The target is a VRR-NUC domain-containing protein from Hyphomicrobiales.

Target sequence: MERTKETDIQRAICDYLALKGYFFWRQNTGGMFREGRYFSLPKYSMRGIPDIILIKGGRFIGIEVKNKTGKLSPHQADFARECVKNGGDYIVAKSIDDVQAAGL

Starting nanobody, numbered sequentially like the target: DVQLVESGGGLVQPGGSLRLSCAASGRTSLIGATGWFRQAPGKAREFVVAISRDGRTKDAVSLEGRFTISRDNAKNTVYLQINSLRPEDTAVYYCASAADWDEEQASNEKYYLYWGQGTLVTVSS

This is the structural model for those sequences.
């Protein structure tokens, strides 16, 4: 039961959000690799950005997708704290039910 | 947002007991864990005890089990029962909430997203 890959959960949540007609997108937070070299993120890039970002009623809503055993990284925890401090919402979602419980 | 309000503080005698309440309102479905911290005059804030949404707990080893956390999901309230009160327990007690339970991070203030204003507990000496 709790072995579902996070990418499968993320896809299910995105499909749900799309069916509901919400404005959202998946956020690419990985580094870039080309010409046999790894490149870091650009200056002023933010680490720990949620997998899914949604705007509703003028509010930023970050959705971090985790399976049952997944935990926030230090960067994700830092982002969550800054997000809430600045008026945004931060949801840790392990299924569509968690998204619905948050009012989406 | 989540709002947290502590209550139940006051003046107590050594050896006595006190129950603090942390009432949550707003988007309470965002709460995955609730923790209690305390700050004595002139000291850093320190971890007391935490509880997950499903009832798992962690307490600070130095408190010798005198602090018991419980929750009432129907009232969105977490309680802190403090027994065998000592003068060194005098502090402002804060509740805080995190988005998820992580036992290794339960004592880390930076893991908590929302904080109450605190309630003062004074143990006469």

All structures and shifts in binding described here were computed, not measured.

The first design combined R53→H + K110→Y + L113→F in the nanobody, and the predicted effect on binding was unfavorable. In CDR3, K110 had made a backbone hydrogen bond to the target's R81, while L113 had rested against the helical residues A80, R81 and V84. R53, in CDR2, had only grazed target D98. The new complex could not be modelled with confidence, so crowding of the helix by two aromatic rings is only a guess. The starting nanobody remained the running best.

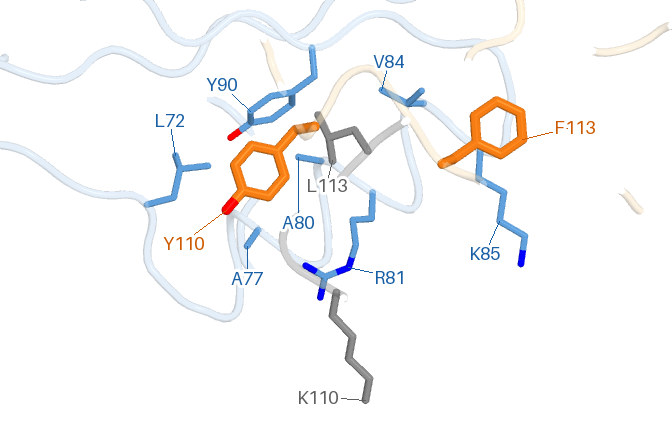
L113→F and K110→Y near target A80, R81 and V84, with old side chains in gray, new ones in orange and target residues in blue. These views use one predicted model apiece and draw its polar contacts as dashes; the text goes by what most predictions agree on, which may be fewer bonds.

Following G32→R + D100→T, the complex showed greatly improved predicted binding. D100, in CDR3, had touched target V92 and formed a salt bridge with K94. Threonine gave up the bridge but reached both L72 and V92, suggesting that its methyl group suited this nonpolar patch. R32, in CDR1, only brushed target D98, A101 and A102. Elsewhere, the binder's E104 paired with K71, Y111 reached L72 and L113 reached Y90, although R27 and S29 lost contacts with A102 and A101. Neither change can take sole credit, and both went into the new running best.

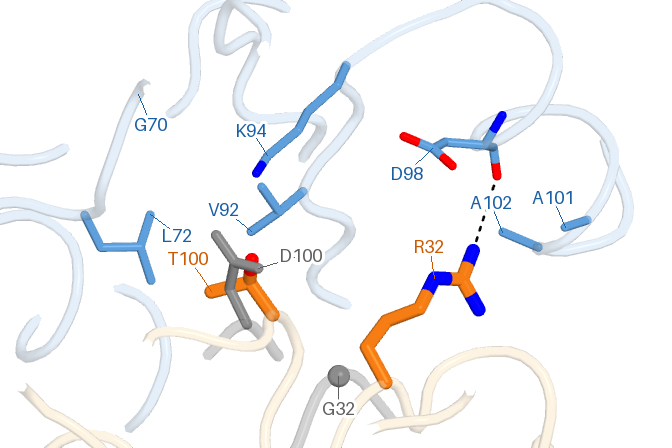
D100→T and G32→R beside target L72, V92, K94, D98 and A102.

Next came S52→G + T100→Y, predicted to bind more loosely than the running best. Position 52, in CDR2, had no lasting target contact with either residue. Y100 touched the same target residues as threonine, L72 and V92, but the binder's Y111 lost its packing against L72 and A77, and L113 lost Y90. The new ring may have displaced its neighbors, though the glycine could also have mattered. Both changes were dropped.

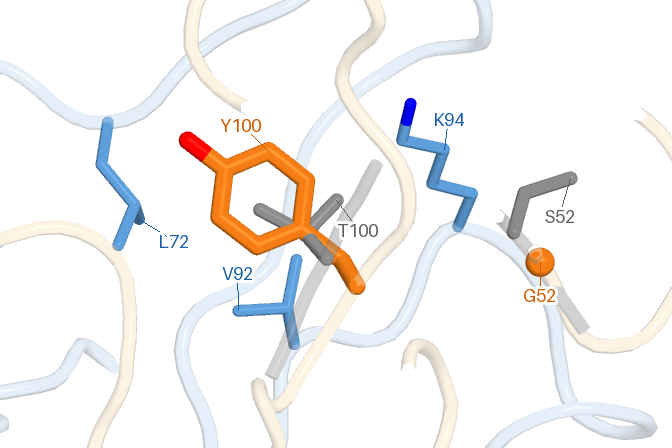
T100→Y and S52→G, with target L72, V92 and K94.

For S29→T + L113→V + Y114→P, the computed effect on binding was strongly unfavorable. S29, in CDR1, had touched target A102, L113 had covered A80, R81, V84 and Y90, and Y114 had leaned on V84. No reliable arrangement emerged after the changes, and none was kept. Valine has less reach than leucine, and proline both removes the aromatic ring and constrains the backbone, so the helix plausibly lost two supports at once.

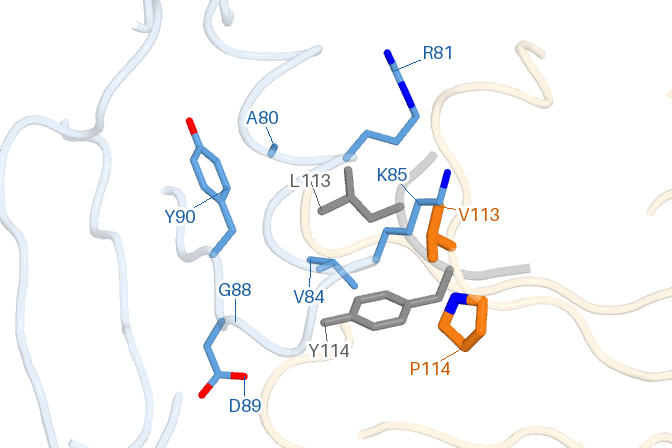
L113→V and Y114→P facing target A80, R81, V84 and Y90.

With L30→E + Y111→L, the modelled complex showed impaired binding. L30, in CDR1, had packed against target D89 and I91, whereas glutamate merely skimmed R59, V84 and G87. A negative charge probably sat poorly beside an aspartate and an isoleucine. L111 still touched target L72 and A77 but lacked tyrosine's hydrogen bond to the L72 backbone. The whole binder shifted, with R32 taking over from R27 as the partner of target D89. The running best stood.

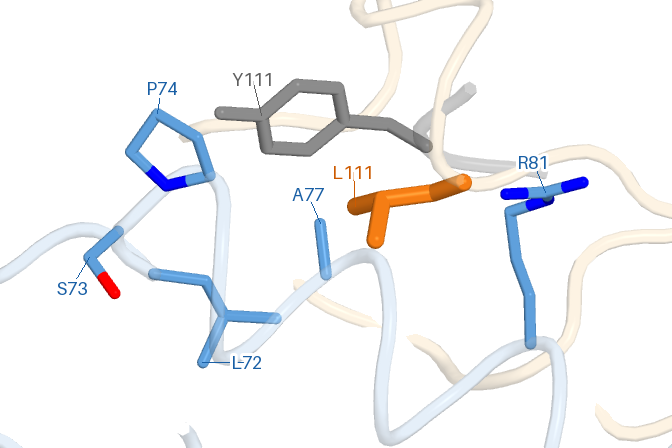
Y111→L next to target L72, P74 and A77.

T100→E + Y111→F came out as probably far looser than the running best, by prediction, and was set aside. The model found no convincing placement for this nanobody. Glutamate put a charge where T100 had met the target's nonpolar L72 and V92, and phenylalanine removed the hydroxyl from a tyrosine that had hydrogen-bonded to the L72 backbone. Either could have contributed.

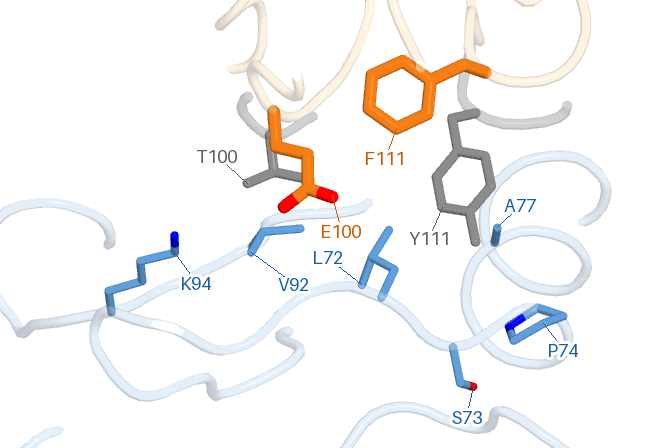
T100→E and Y111→F around target L72, A77 and V92.

The predicted effect of T100→Y + Q105→E + K110→E on binding was essentially nil. This time Y100 added contact with target K71 and a hydrogen bond to the L72 backbone. E105 reached K71, where glutamine had made no stable contact. E110 kept the backbone hydrogen bond to target R81 and added packing and a salt bridge there, though it lay near the like-charged D78. Against these gains, Y111 again lost its packing on L72 and A77, perhaps cancelling them. The changes were not adopted.

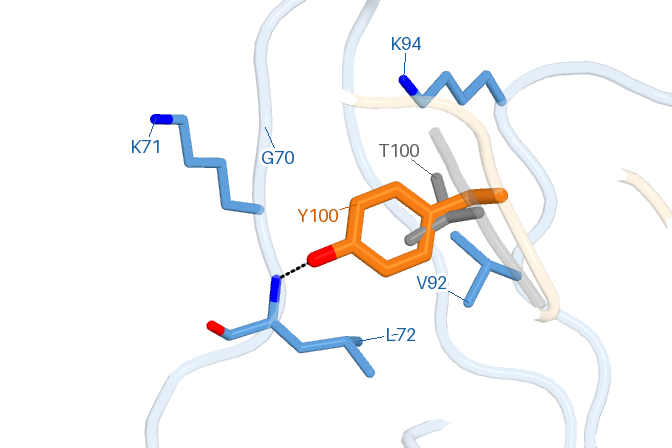
T100→Y among target K71, L72 and V92.

Following T100→Y + K110→E + Y111→L, the complex showed improved computed binding. Y100 packed against target L72 and V92 and hydrogen-bonded to the L72 backbone, a role Y111 had held. The smaller L111 stayed against L72, E110 again bridged to R81, and the binder's Q105 came to touch K71. One reading is that two tyrosines had competed for L72, while a tyrosine and a leucine could share it. The previous design also differed at 105, so that remains an inference. All three changes entered the running best.

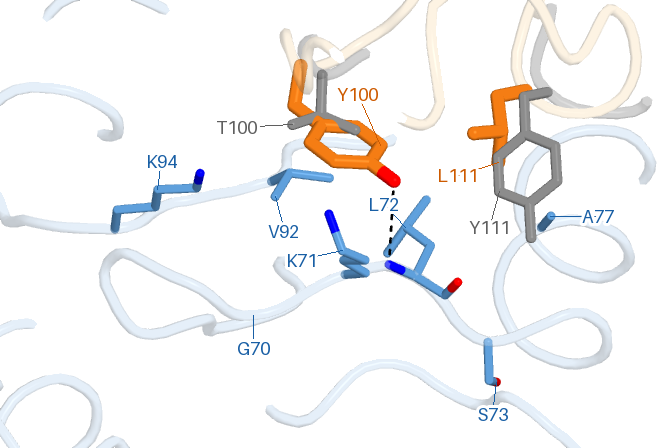
T100→Y and Y111→L with target K71, L72, A77 and V92.

E110→R + L111→D + Y114→F was expected to be far looser than the running best, and the model could not settle on a complex. Arginine replaced the acid that had paired with target R81, aspartate put a charge where leucine had touched L72, and phenylalanine removed the hydroxyl from the ring lying on V84. The first two look the most disruptive chemically, but their effects could not be separated. Nothing was carried forward.

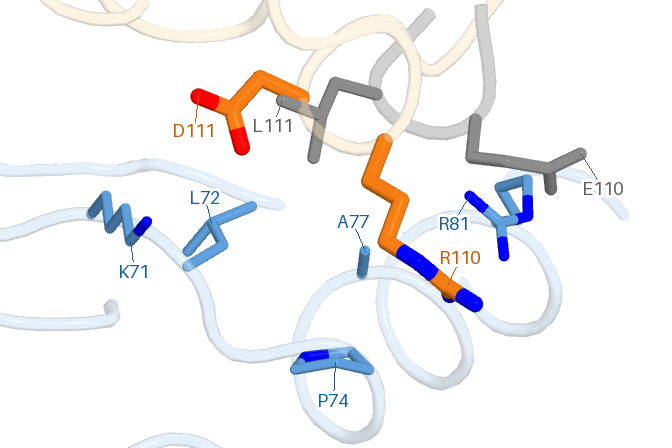
E110→R and L111→D near target L72, A77 and R81.

For I31→L + W101→F + Q105→E, the predicted effect on binding was favorable. Position 31, in CDR1, had no consistent target contact before or after, and F101, in CDR3, lost tryptophan's faint touch on target K94. E105 lay against K71 as glutamine had. The binder's Y100 gained packing on K71 while D102 lost it. Another acid near that lysine may have helped, but no new salt bridge appeared, and the contacts don't fully explain the gain. This design became the running best.

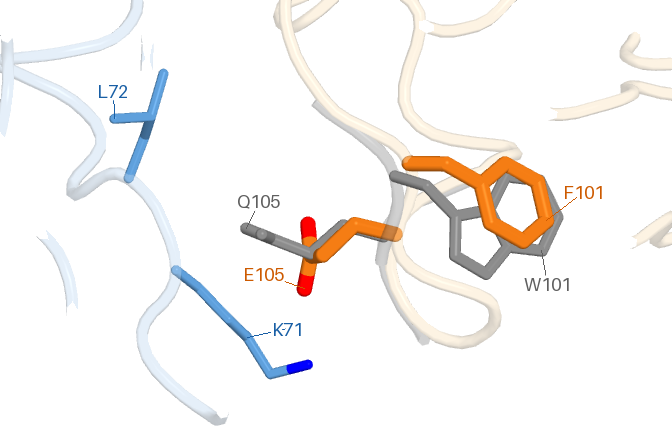
Q105→E and W101→F, with target K71 and L72.

After Y100→I + E105→Q + E110→K, the complex showed severely impaired predicted binding. Isoleucine still touched target L72 and V92 but lost K71 and the hydrogen bond to the L72 backbone. Q105 fell away from K71, and K110 stayed against R81 without a salt bridge. S29 also lost its hydrogen bond to target A102. Nonpolar contact at 100 apparently could not make up for these combined losses, and the design was discarded.

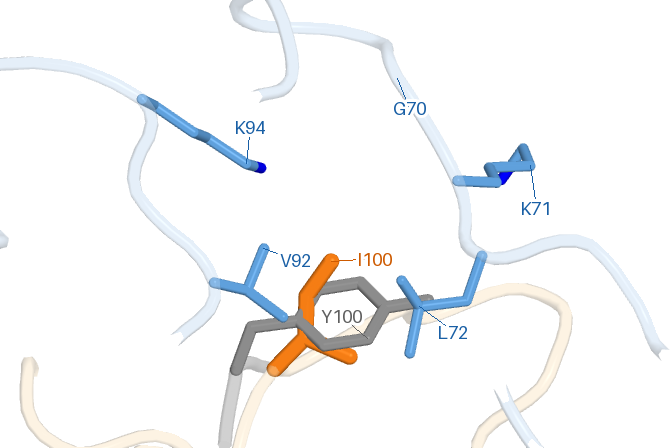
Y100→I alongside target K71, L72 and V92.

R53→S + Y100→W + Y112→L was probably looser than the running best, according to the prediction. Position 53 stayed clear of the target, and position 112, in CDR3, only grazed R81 either way. Tryptophan covered target L72 and V92 but reproduced neither tyrosine's backbone hydrogen bond nor its contact with K71, which E105 also lost. A larger ring seemed no substitute for a well-placed hydroxyl, although the other changes may have contributed. The running best was retained.

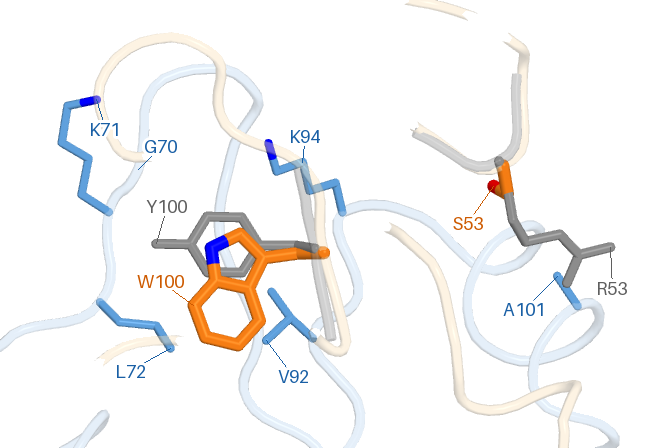
Y100→W and R53→S, with target K71, L72, V92 and A101.

The modelled effect of R53→F + E104→N + L113→V on binding was strongly unfavorable. F53 made no lasting target contact. At 104, in CDR3, neutral asparagine lost the salt bridge to target K71 and scarcely reached it. V113 held R81 and V84 but not A80 or Y90, as might be expected of a shorter side chain. CDR1 loosened too, with S29 leaving target A102 and L30 leaving I91. None of these changes survived.

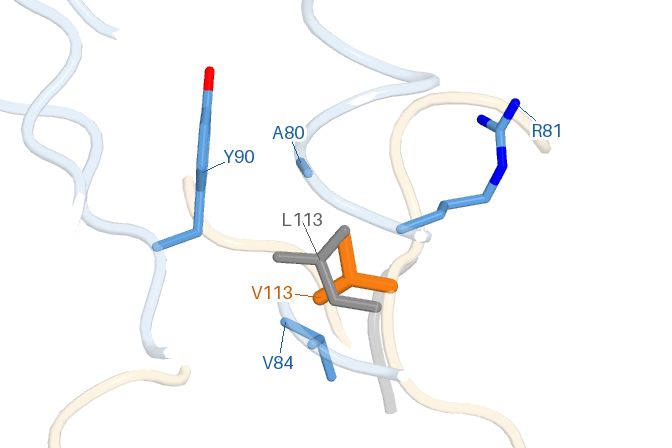
L113→V opposite target A80, R81, V84 and Y90.

Following Y100→R + E110→R, the complex showed much weaker computed binding. R100 kept target V92 but left K71 and L72, hydrogen-bonding instead to the backbone of K68 and G70. R110 gained a salt bridge with D78 and contact with P74, but now set its positive charge beside R81. L30 also lost target I91. The new polar contacts apparently did not repay the lost packing and the repulsion, so the running best was unchanged.

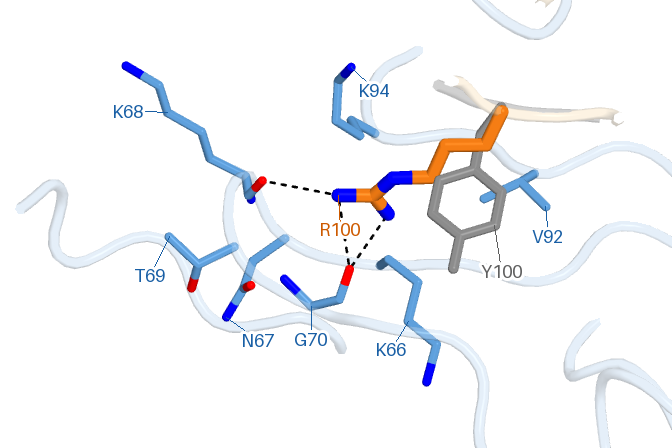
Y100→R near target K68, G70 and V92.

A99→F + Y100→L + E104→W was predicted to be far looser than the running best and was rejected. No trustworthy complex was obtained. A99, in CDR3, had lain just within reach of target Y90 and V92, possibly with too little room for a ring. Leucine at 100 could not supply tyrosine's side-chain hydrogen bond to L72, and tryptophan at 104 could not form a salt bridge with K71.

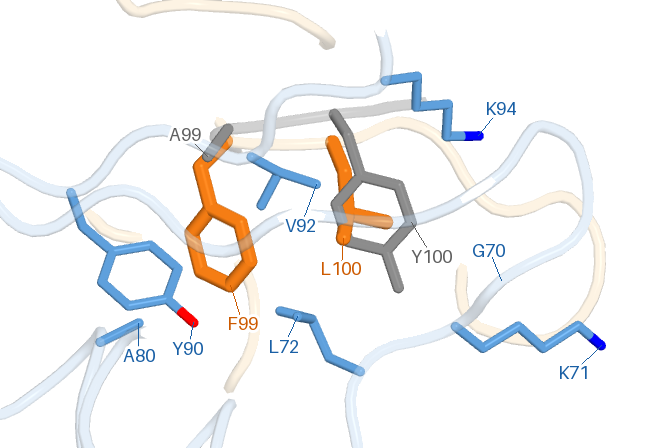
Y100→L and A99→F beside target K71, L72, Y90 and V92.

The predicted effect of L30→V + E110→I + L113→Y on binding was also strongly unfavorable, and the binder's position was left uncertain. Valine shortened the side chain that had reached target D89 and I91, isoleucine removed the charge facing R81, and tyrosine added bulk where leucine had fitted among A80, R81, V84 and Y90. Any of these might explain the result, and none was kept.

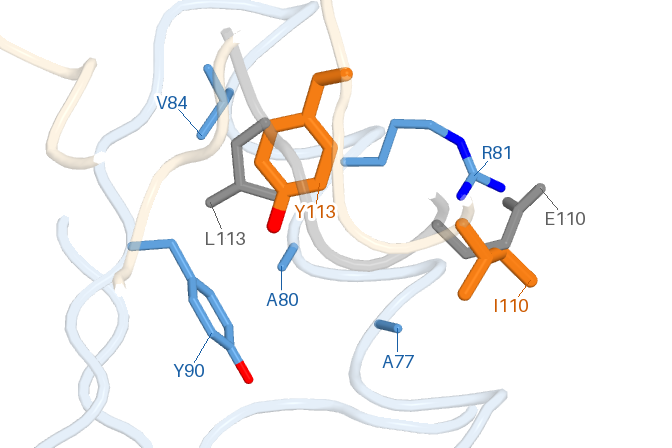
L113→Y and E110→I along target A80, R81, V84 and Y90.

With L30→Y + Y100→D, the complex showed impaired predicted binding. Y30 kept target D89 and I91 and added A102. D100 restored the original salt bridge to K94 but gave up K71 and L72, while E105 lost K71 and L113 lost Y90. R32 gained a hydrogen bond to the target's V92 backbone but came close to the positive K94. The pattern suggests that holding L72 was worth more than pairing with K94. The running best stayed in place.

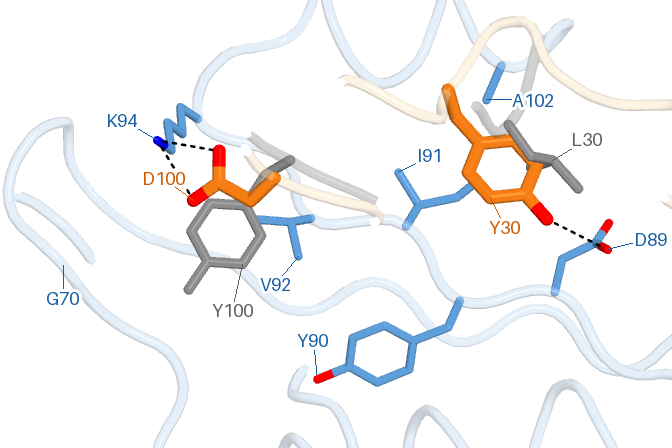
L30→Y and Y100→D with target D89, I91, V92, K94 and A102.

S29→Y + E110→D + L111→I came out of the prediction as probably looser than the running best. Y29 touched target A102 without serine's hydrogen bond to its backbone. D110 preserved the salt bridge to R81 and avoided D78, but I111 lost L72, perhaps because isoleucine branches closer to the backbone. L30 lost target I91, and extra packing on K71 from D102 and E104 apparently did not compensate. These changes were dropped.

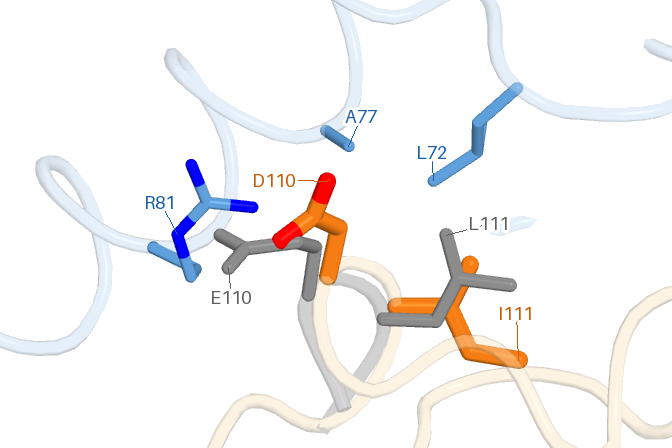
E110→D and L111→I near target L72, A77 and R81.

The best design overall therefore carried I31→L + G32→R + D100→Y + W101→F + Q105→E + K110→E + Y111→L. It was predicted to bind far better than the starting nanobody, with a confidently modelled interface.

Final sequence: DVQLVESGGGLVQPGGSLRLSCAASGRTSLLRATGWFRQAPGKAREFVVAISRDGRTKDAVSLEGRFTISRDNAKNTVYLQINSLRPEDTAVYYCASAAYFDEEEASNEELYLYWGQGTLVTVSS

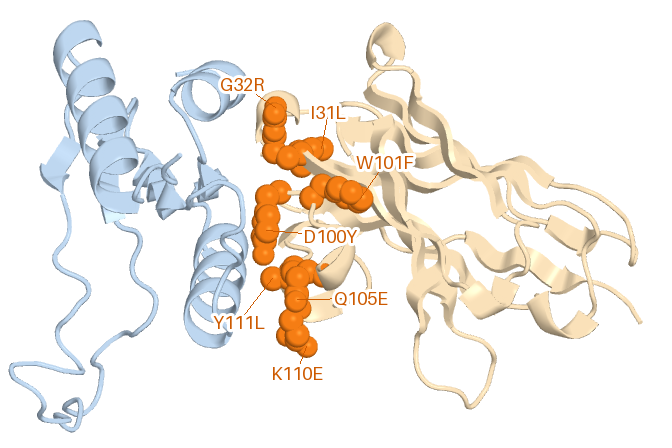
The final complex, with the target in pale blue, the binder in pale orange and side chains that differ from the start as orange spheres.

For this target, the predictions favor a CDR3 that joins nonpolar packing to well-placed acids. Tyrosine at binder position 100 covered target K71, L72 and V92 and hydrogen-bonded to the L72 backbone, faring best with leucine beside it at 111. Threonine at 100 also served while 111 was tyrosine. Leucine at 113 spanned target A80, R81, V84 and Y90, backed by Y114 on V84. The binder's D102 and E104 formed salt bridges with K71, E105 lay against it, and E110 paired with R81. In CDR1, the models favor keeping R27 for target D89, a small hydrogen-bonding serine at 29 for the A102 backbone, and leucine at 30 for I91.

The predictions argue against shortening or enlarging L113, putting a charge at 30, 100 or 111, or removing the acids at 104 and 110. Because every design combined changes, these preferences are inferences from recurring patterns and contacts. Extra salt bridges alone were not enough: the designs predicted to bind best also kept their packing on target L72, V92 and the helix around V84.